# Nanobody variants against ribosomal protein L6

The target is 50S ribosomal protein L6 from Candidatus Brocadiales.

Target sequence: MNKFIDPKLYGLPPSTKLTQASTNQFEIIIQRKSRIIMKDGEGILAKANKIKHHVPGAKVSLKTSAPVCSKTKVFLEGYGIRVSVHC

Starting nanobody, numbered sequentially along the chain: EVQLVESGGGLVQPGGSLRLSCAASGFVSSIVGTGWFRQAPGQEREFVALIVTRFGSTDYEDSAKGRFTISRDNAKNTVYLQMNSLKPEDTGVYFCAAFTLDTVLVKLNVYWGQGTQVTVSS

Co-folded model of the target and the binder:
């Protein structure tokens, strides 16, 4: 697992769990049991856009322990946010 | 605008196989995902399978896992549902759905095909 970085550097809420895999590759980490739904997807996209504002060309992914609703997965991946589900 | 044409439905015996096709036309470059839904009489449309255009990731409803495979032929703008080990409870009208991103609002738009009948009975 990559080390957590300070989300405030990217204009994100302090509670945001953010890692950086490379200069332009970032992961938003959500560890919870409840399903990721469209409302969550909209919030995740907003955070990814803030990261891309600070690092043009950044690739942002979602890494989560939660199930992800199929509609939400299409939404996020349609915007280029790869979705990975881990335990 | 996106138009979808399903084909490949029919009557099969339990344990049989069918391959459904969903051919997309129109503004196909806007499609970010394609899915299959089914509707039994008196029921709402229920999710069956999904493939994401950009990453090719797939998702299946529980009863379809291990029996159904969704795939995409990029050159033909066609998505397939290979259905094996069919059961009577798989009977219904199968609809293709294409998802596009709205250019003004941050949301998905959905386009539906006409549906193709799948009947599994002895």
């Amino acid at each position: 697992m990559n080390k957590f970085i300070d989300p405030k550097l990217y204009g994100l809420p302090p509670s945001t769990k953010l890692t950086q895999a490379s200069t332009n590759q970032f992961e938003i980490i959500i560890q919870r049991k409840s399903r990721i739904i469209m409302k969550d997807g909209e919030g995740i996209l907003a955070k990814a856009n803030k990261i891309k504002h600070h690092v043009p060309g950044a690739k942002v992914s979602l890494k989560t322990s939660a199930p992800v609703c199929s509609k939400t997965k299409v939404f996020l991946e349609g915007y280029g946010i790869r979705v990975s589900v881990h335990c | 605008e996106v138009q979808l044409v399903e084909s490949g439905g029919g009557l099969v015996q339990p344990g049989g196989s069918l391959r459904l096709s969903c051919a997309a036309s129109g503004f196909v470059s806007s499609i970010v995902g394609t899915g299959w839904f089914r509707q039994a009489p008196g029921q709402e449309r229920e999710f069956v399978a999904l493939i994401v255009t950009r990453f090719g990731s797939t998702d299946y409803e529980d009863s379809a896992k291990g029996r159904f495979t969704i795939s995409r032929d990029n050159a033909k703008n066609t998505v397939y549902l290979q259905m094996n080990s069919l059961k009577p409870e798989d009977t219904g009208v199968y609809f293709c759905a294409a998802f596009t991103l709205d250019t003004v609002l941050v949301k998905l738009n959905v386009y539906w095909g006409q549906g193709t009948q799948v009947t599994v009975s002895s």

All structures and binding effects described here are computed predictions, not laboratory measurements.

## 1. G56D+T103R

Predicted binding of the G56D+T103R candidate is greatly improved over the start. Where T103 in CDR3 has no steady contact, arginine hydrogen-bonds to the backbone of target G78. Position 56 stays out of contact, and binder D59 loses its hydrogen bond to target S70. Arginine's reach plausibly helps, although neither mutation is isolated here. This candidate becomes the template, the design on which further mutations are made.

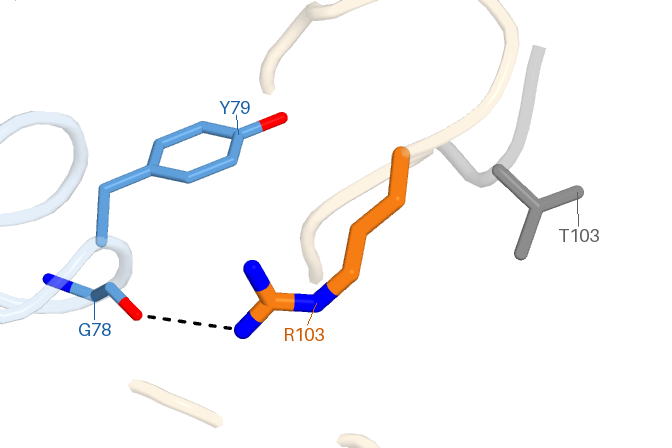
T103R beside target G78 and Y79, with the old side chain gray, the new one orange and target residues blue. The close-ups each come from a single predicted structure, whose polar contacts are dashed; the text goes by what most predictions agree on, which may be fewer bonds.

## 2. L50D+F55M+F99L

With L50D+F55M+F99L, affinity is expected to fall sharply. In the template, L50 lies against target S70, K73 and V74, F55 against target E77 and G80–R82, and F99 against target K71 and V74. The candidate cannot be placed reliably, perhaps because it buries a charge and removes two aromatic rings.

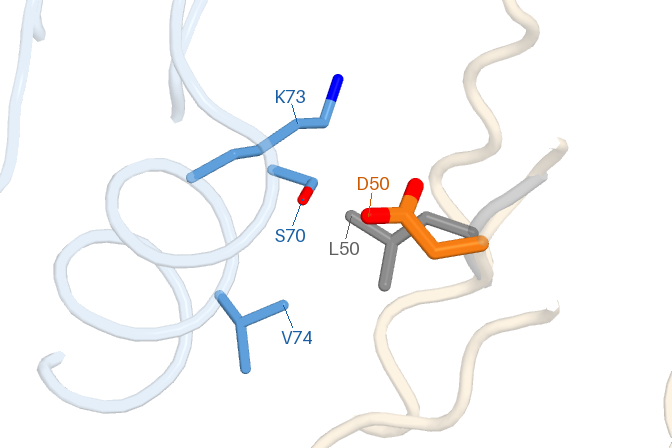
L50D laid onto the template's pose, beside target S70, K73 and V74.

## 3. L50G+L101Y

Set against the template, L50G+L101Y is far inferior in modelled binding. Glycine removes the side chain covering target V74, while tyrosine adds bulk where L101 meets target F75, G78 and Y79. No dependable complex emerges, and the two effects cannot be separated here.

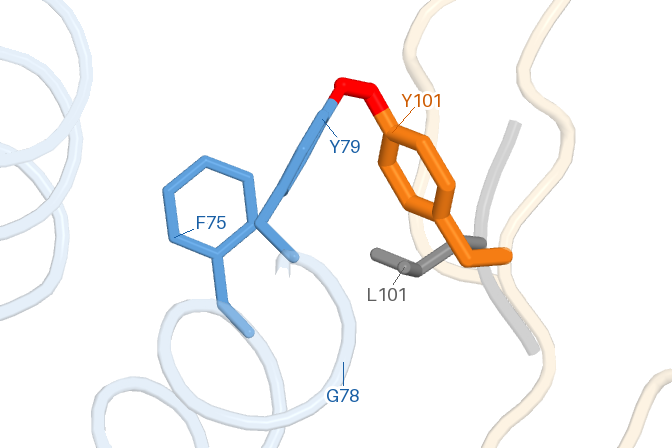
L101Y with target F75, G78 and Y79.

## 4. V32L+L50R

On this prediction, V32L+L50R would make binding much weaker. V32 in CDR1 only grazes target V74 and G78, whereas L50 rests on the target helix. Arginine there might crowd target V74 and repel K73, although the candidate's position is uncertain and V32L may contribute.

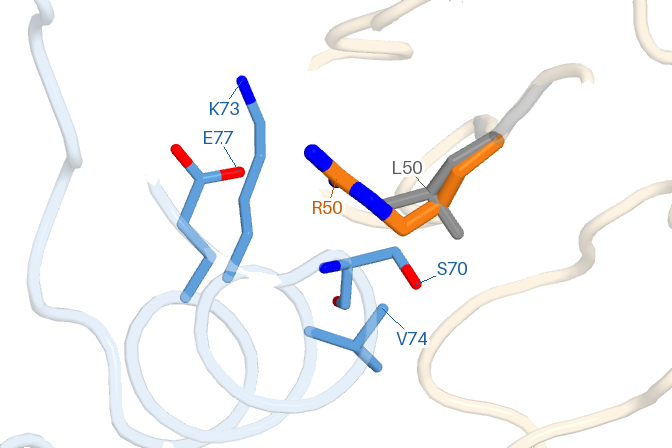
L50R laid onto the template's pose, near target S70, K73, V74 and E77.

## 5. G33I+L50V+F55H

G33I+L50V+F55H is predicted to bind far less tightly than the template. Isoleucine adds bulk near target V74, valine shortens the side chain facing that same residue, and histidine offers the target's G80–R82 loop a smaller, more polar ring. Any of these could explain why no clear binding mode remains.

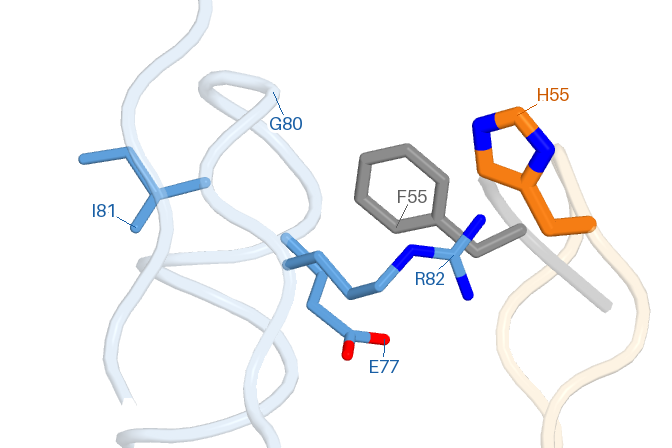
F55H laid onto the template's pose, beside target E77, G80, I81 and R82.

## 6. R54A

In computed binding, the R54A candidate is improved. R54 in CDR2 sits near target K59, another positive charge, whereas alanine nestles against target E77. Relief of that repulsion is a likely reason, and R54A joins the template.

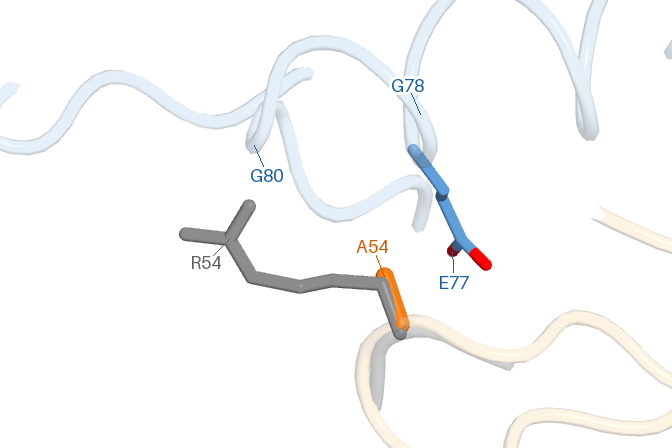
R54A with target E77, G78 and G80.

## 7. S57G

With S57G, predicted affinity drops steeply. The serine hydroxyl hydrogen-bonds to target E77, which glycine scarcely reaches. A new contact between binder V32 and target G78 does not compensate. The lost bond probably matters, and glycine may also loosen CDR2.

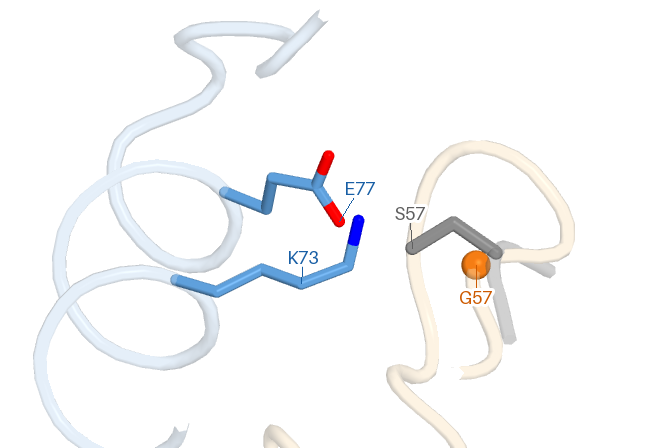
S57G with target K73 and E77.

## 8. A54D

Compared with the template, A54D shows far inferior predicted binding. Alanine's contact with target E77 gives way to a glancing approach to E77 and G78, although binder V32 now meets target G78. Aspartate is probably repelled by E77, so with both arginine and aspartate ranking below alanine, this site appears to suit a small, neutral residue.

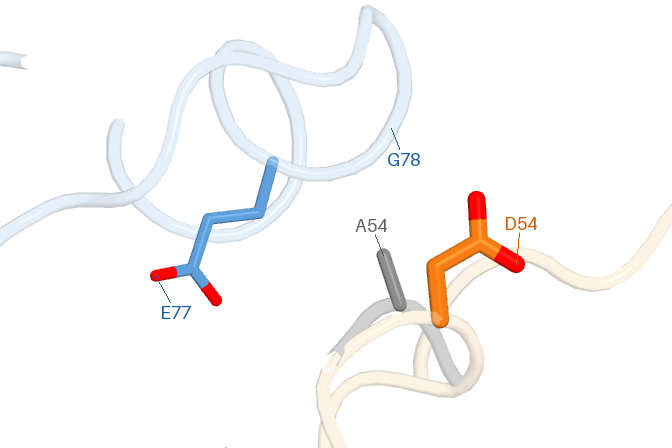
A54D with target E77 and G78.

## 9. F55Y+D59E+V110T

As modelled, F55Y+D59E+V110T would make binding much weaker. Tyrosine keeps target E77 and R82 and hydrogen-bonds to the G80 backbone, but loses I81. Target K73 slips from binder L50 and only brushes the longer acid at binder position 59. T110, like valine, hardly reaches target K71. Lost packing may outweigh the added hydrogen bond, though no single mutation can be blamed.

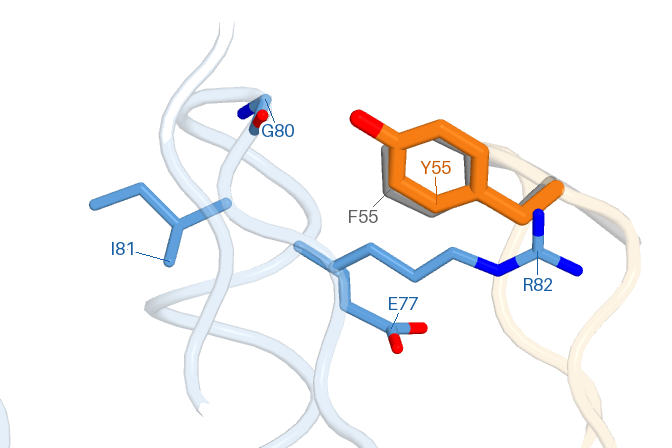
F55Y with target E77, G80, I81 and R82.

## 10. R103L

R103L is expected to bind less tightly than the template. Leucine's side chain cannot donate a hydrogen bond to the backbone of target G78 and finds no other lasting contact. This single mutation supports a role for arginine in the first candidate's gain.

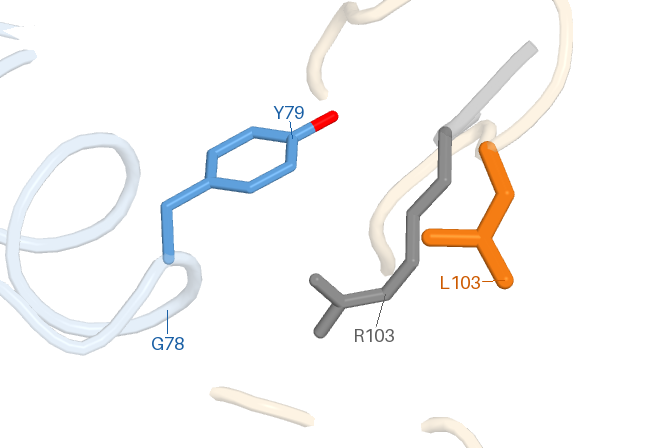
R103L with target G78 and Y79.

## 11. S57K+L101M+R103S

Predicted binding of S57K+L101M+R103S is severely impaired. The mutations replace the residues that hydrogen-bond to target E77 and G78, and put a more flexible chain where leucine meets target F75 and Y79. The candidate has no reliable placement, possibly because several anchors change together.

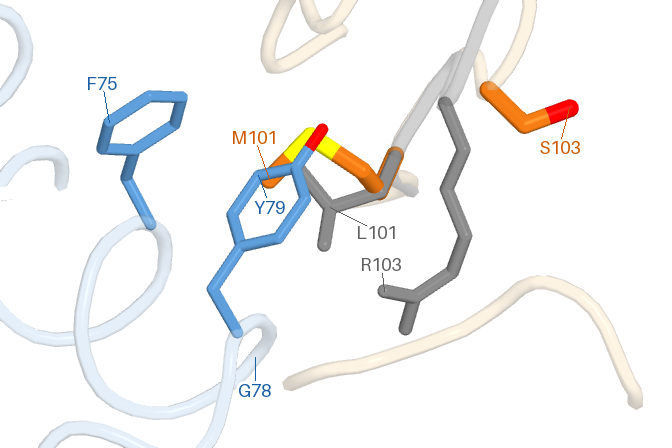
L101M+R103S laid onto the template's pose, beside target F75, G78 and Y79.

## 12. F55T+V110W

With F55T+V110W, affinity is predicted to decrease greatly. Threonine is probably too short to cover the target's G80–R82 loop as F55 does, and tryptophan may crowd target K71, which V110 only skims. The complex is too uncertain to distinguish these explanations.

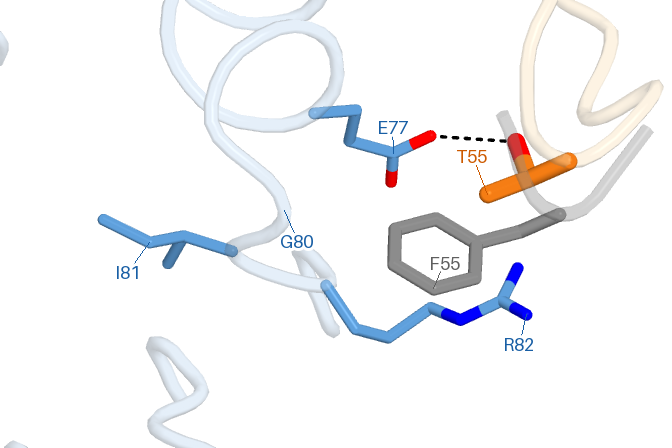
F55T with target E77, G80, I81 and R82.

## 13. L50V+F55R+L108Q

Against the template, L50V+F55R+L108Q proves far inferior in computed binding. Valine has less reach toward target V74, arginine brings a like charge toward target R82, and glutamine replaces the leucine resting on target K71. Reduced hydrophobic contact could explain the lack of a convincing complex.

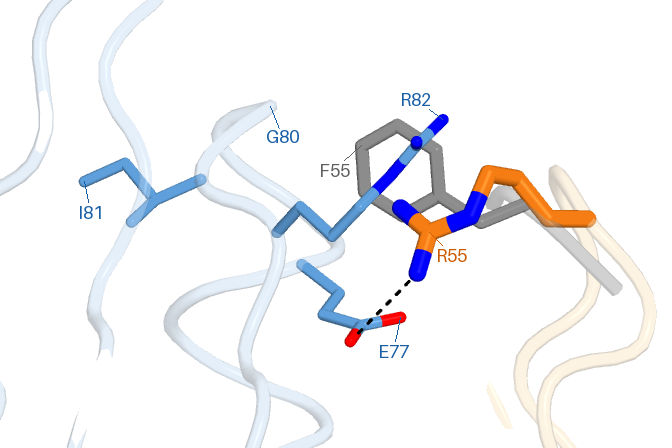
F55R with target E77, G80, I81 and R82.

## 14. L50G

On this prediction, L50G alone would make binding much weaker. Without leucine against target S70, K73 and V74, the nanobody has no well-defined placement, presumably because glycine leaves a gap in the interface. L50G could therefore account for candidate 3, leaving the effect of L101Y unresolved.

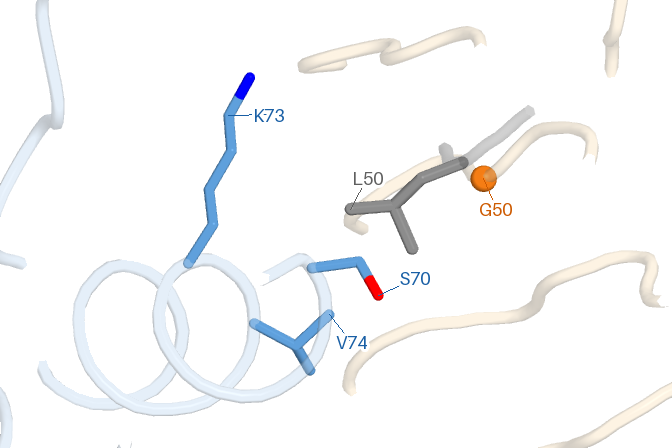
L50G with target S70, K73 and V74.

## 15. T53I+V104R+V110E

T53I+V104R+V110E is predicted to bind more tightly than the template. Where V110 scarcely meets target K71, glutamate lies along the lysine and forms a salt bridge. Binder L108 also gains contact with target M38, while positions 53 and 104 have no steady contact before or after. The charge pair is the likeliest cause, though it is not isolated. All three mutations enter the template.

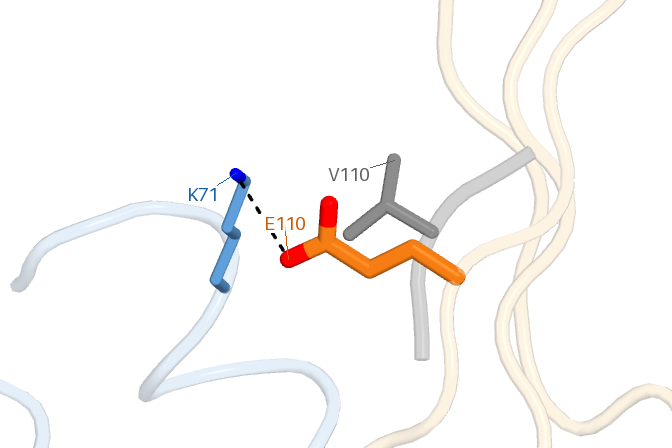
V110E with target K71.

## 16. V52W+F55E+V106M

Modelled binding of V52W+F55E+V106M is heavily impaired. Tryptophan may overfill the space where V52 meets target V74, glutamate replaces a ring with an acid near target E77, and methionine may disturb the fit against target F75 and Y79. No trustworthy complex is available to settle which matters.

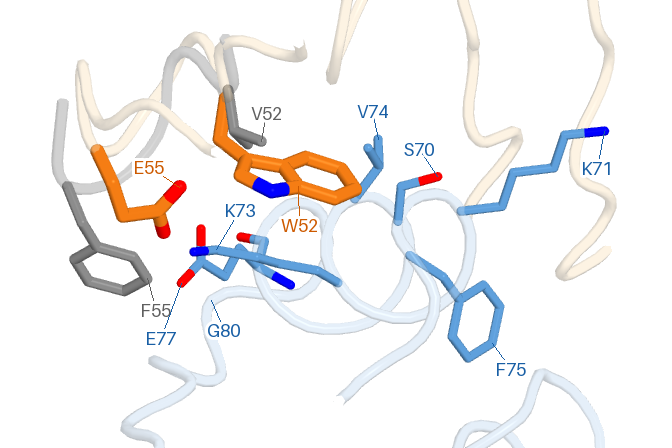
V52W+F55E laid onto the template's pose, with target residues including V74, E77 and G80.

## 17. L50W

With L50W, affinity is expected to decline sharply. Leucine fits against target S70 and V74, whereas the tryptophan candidate cannot be positioned with confidence. Since glycine also fares poorly, the site seems to require a particular size and shape.

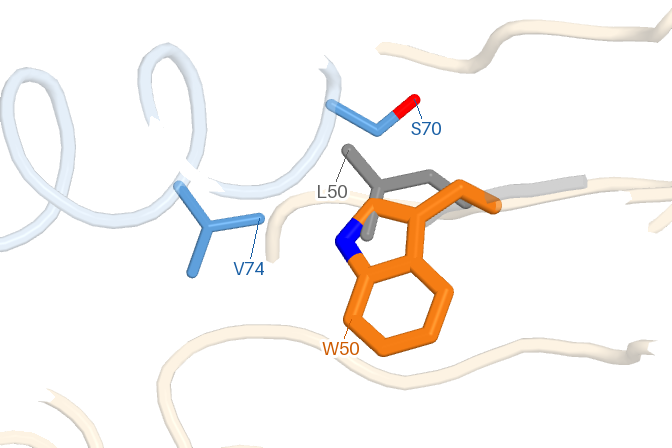
L50W with target S70 and V74.

## The final design and what the predictions favor

The highest-ranked design is candidate 15, which carries T53I+R54A+G56D+T103R+V104R+V110E. Its interface is confidently modelled, and its predicted binding is far better than that of the start.

Final sequence: EVQLVESGGGLVQPGGSLRLSCAASGFVSSIVGTGWFRQAPGQEREFVALIVIAFDSTDYEDSAKGRFTISRDNAKNTVYLQMNSLKPEDTGVYFCAAFTLDRRLVKLNEYWGQGTQVTVSS

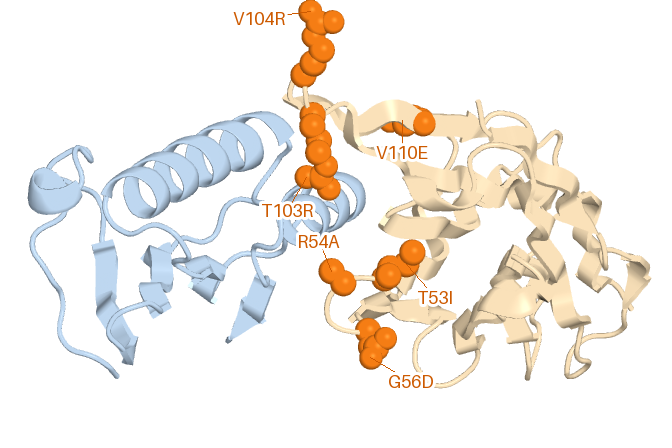
The final complex, with the target pale blue, the binder pale orange and side chains that differ from the start as orange spheres.

The predictions favor hydrophobic coverage of the target's S70–Y79 helix. Binder F47, L50, V52, F99 and L108 cover target S70, K71 and V74, while binder L101 and V106 meet target F75 and Y79. Position 50 prefers a medium-sized leucine to either extreme. Binder F55 covers the adjoining loop, and every candidate replacing it ranks far lower, although it is never mutated alone.

Around this core, the predictions favor a small neutral residue at 54, serine at 57 to hydrogen-bond with target K73 and E77, arginine at 103 to reach the backbone of target G78, and probably glutamate at 110 opposite target K71. Binder I53, D56 and R104 are carried along without a demonstrated role. The predictions argue against emptying or overfilling position 50, placing a charge at 54, and removing the hydrogen-bond donors at 57 and 103.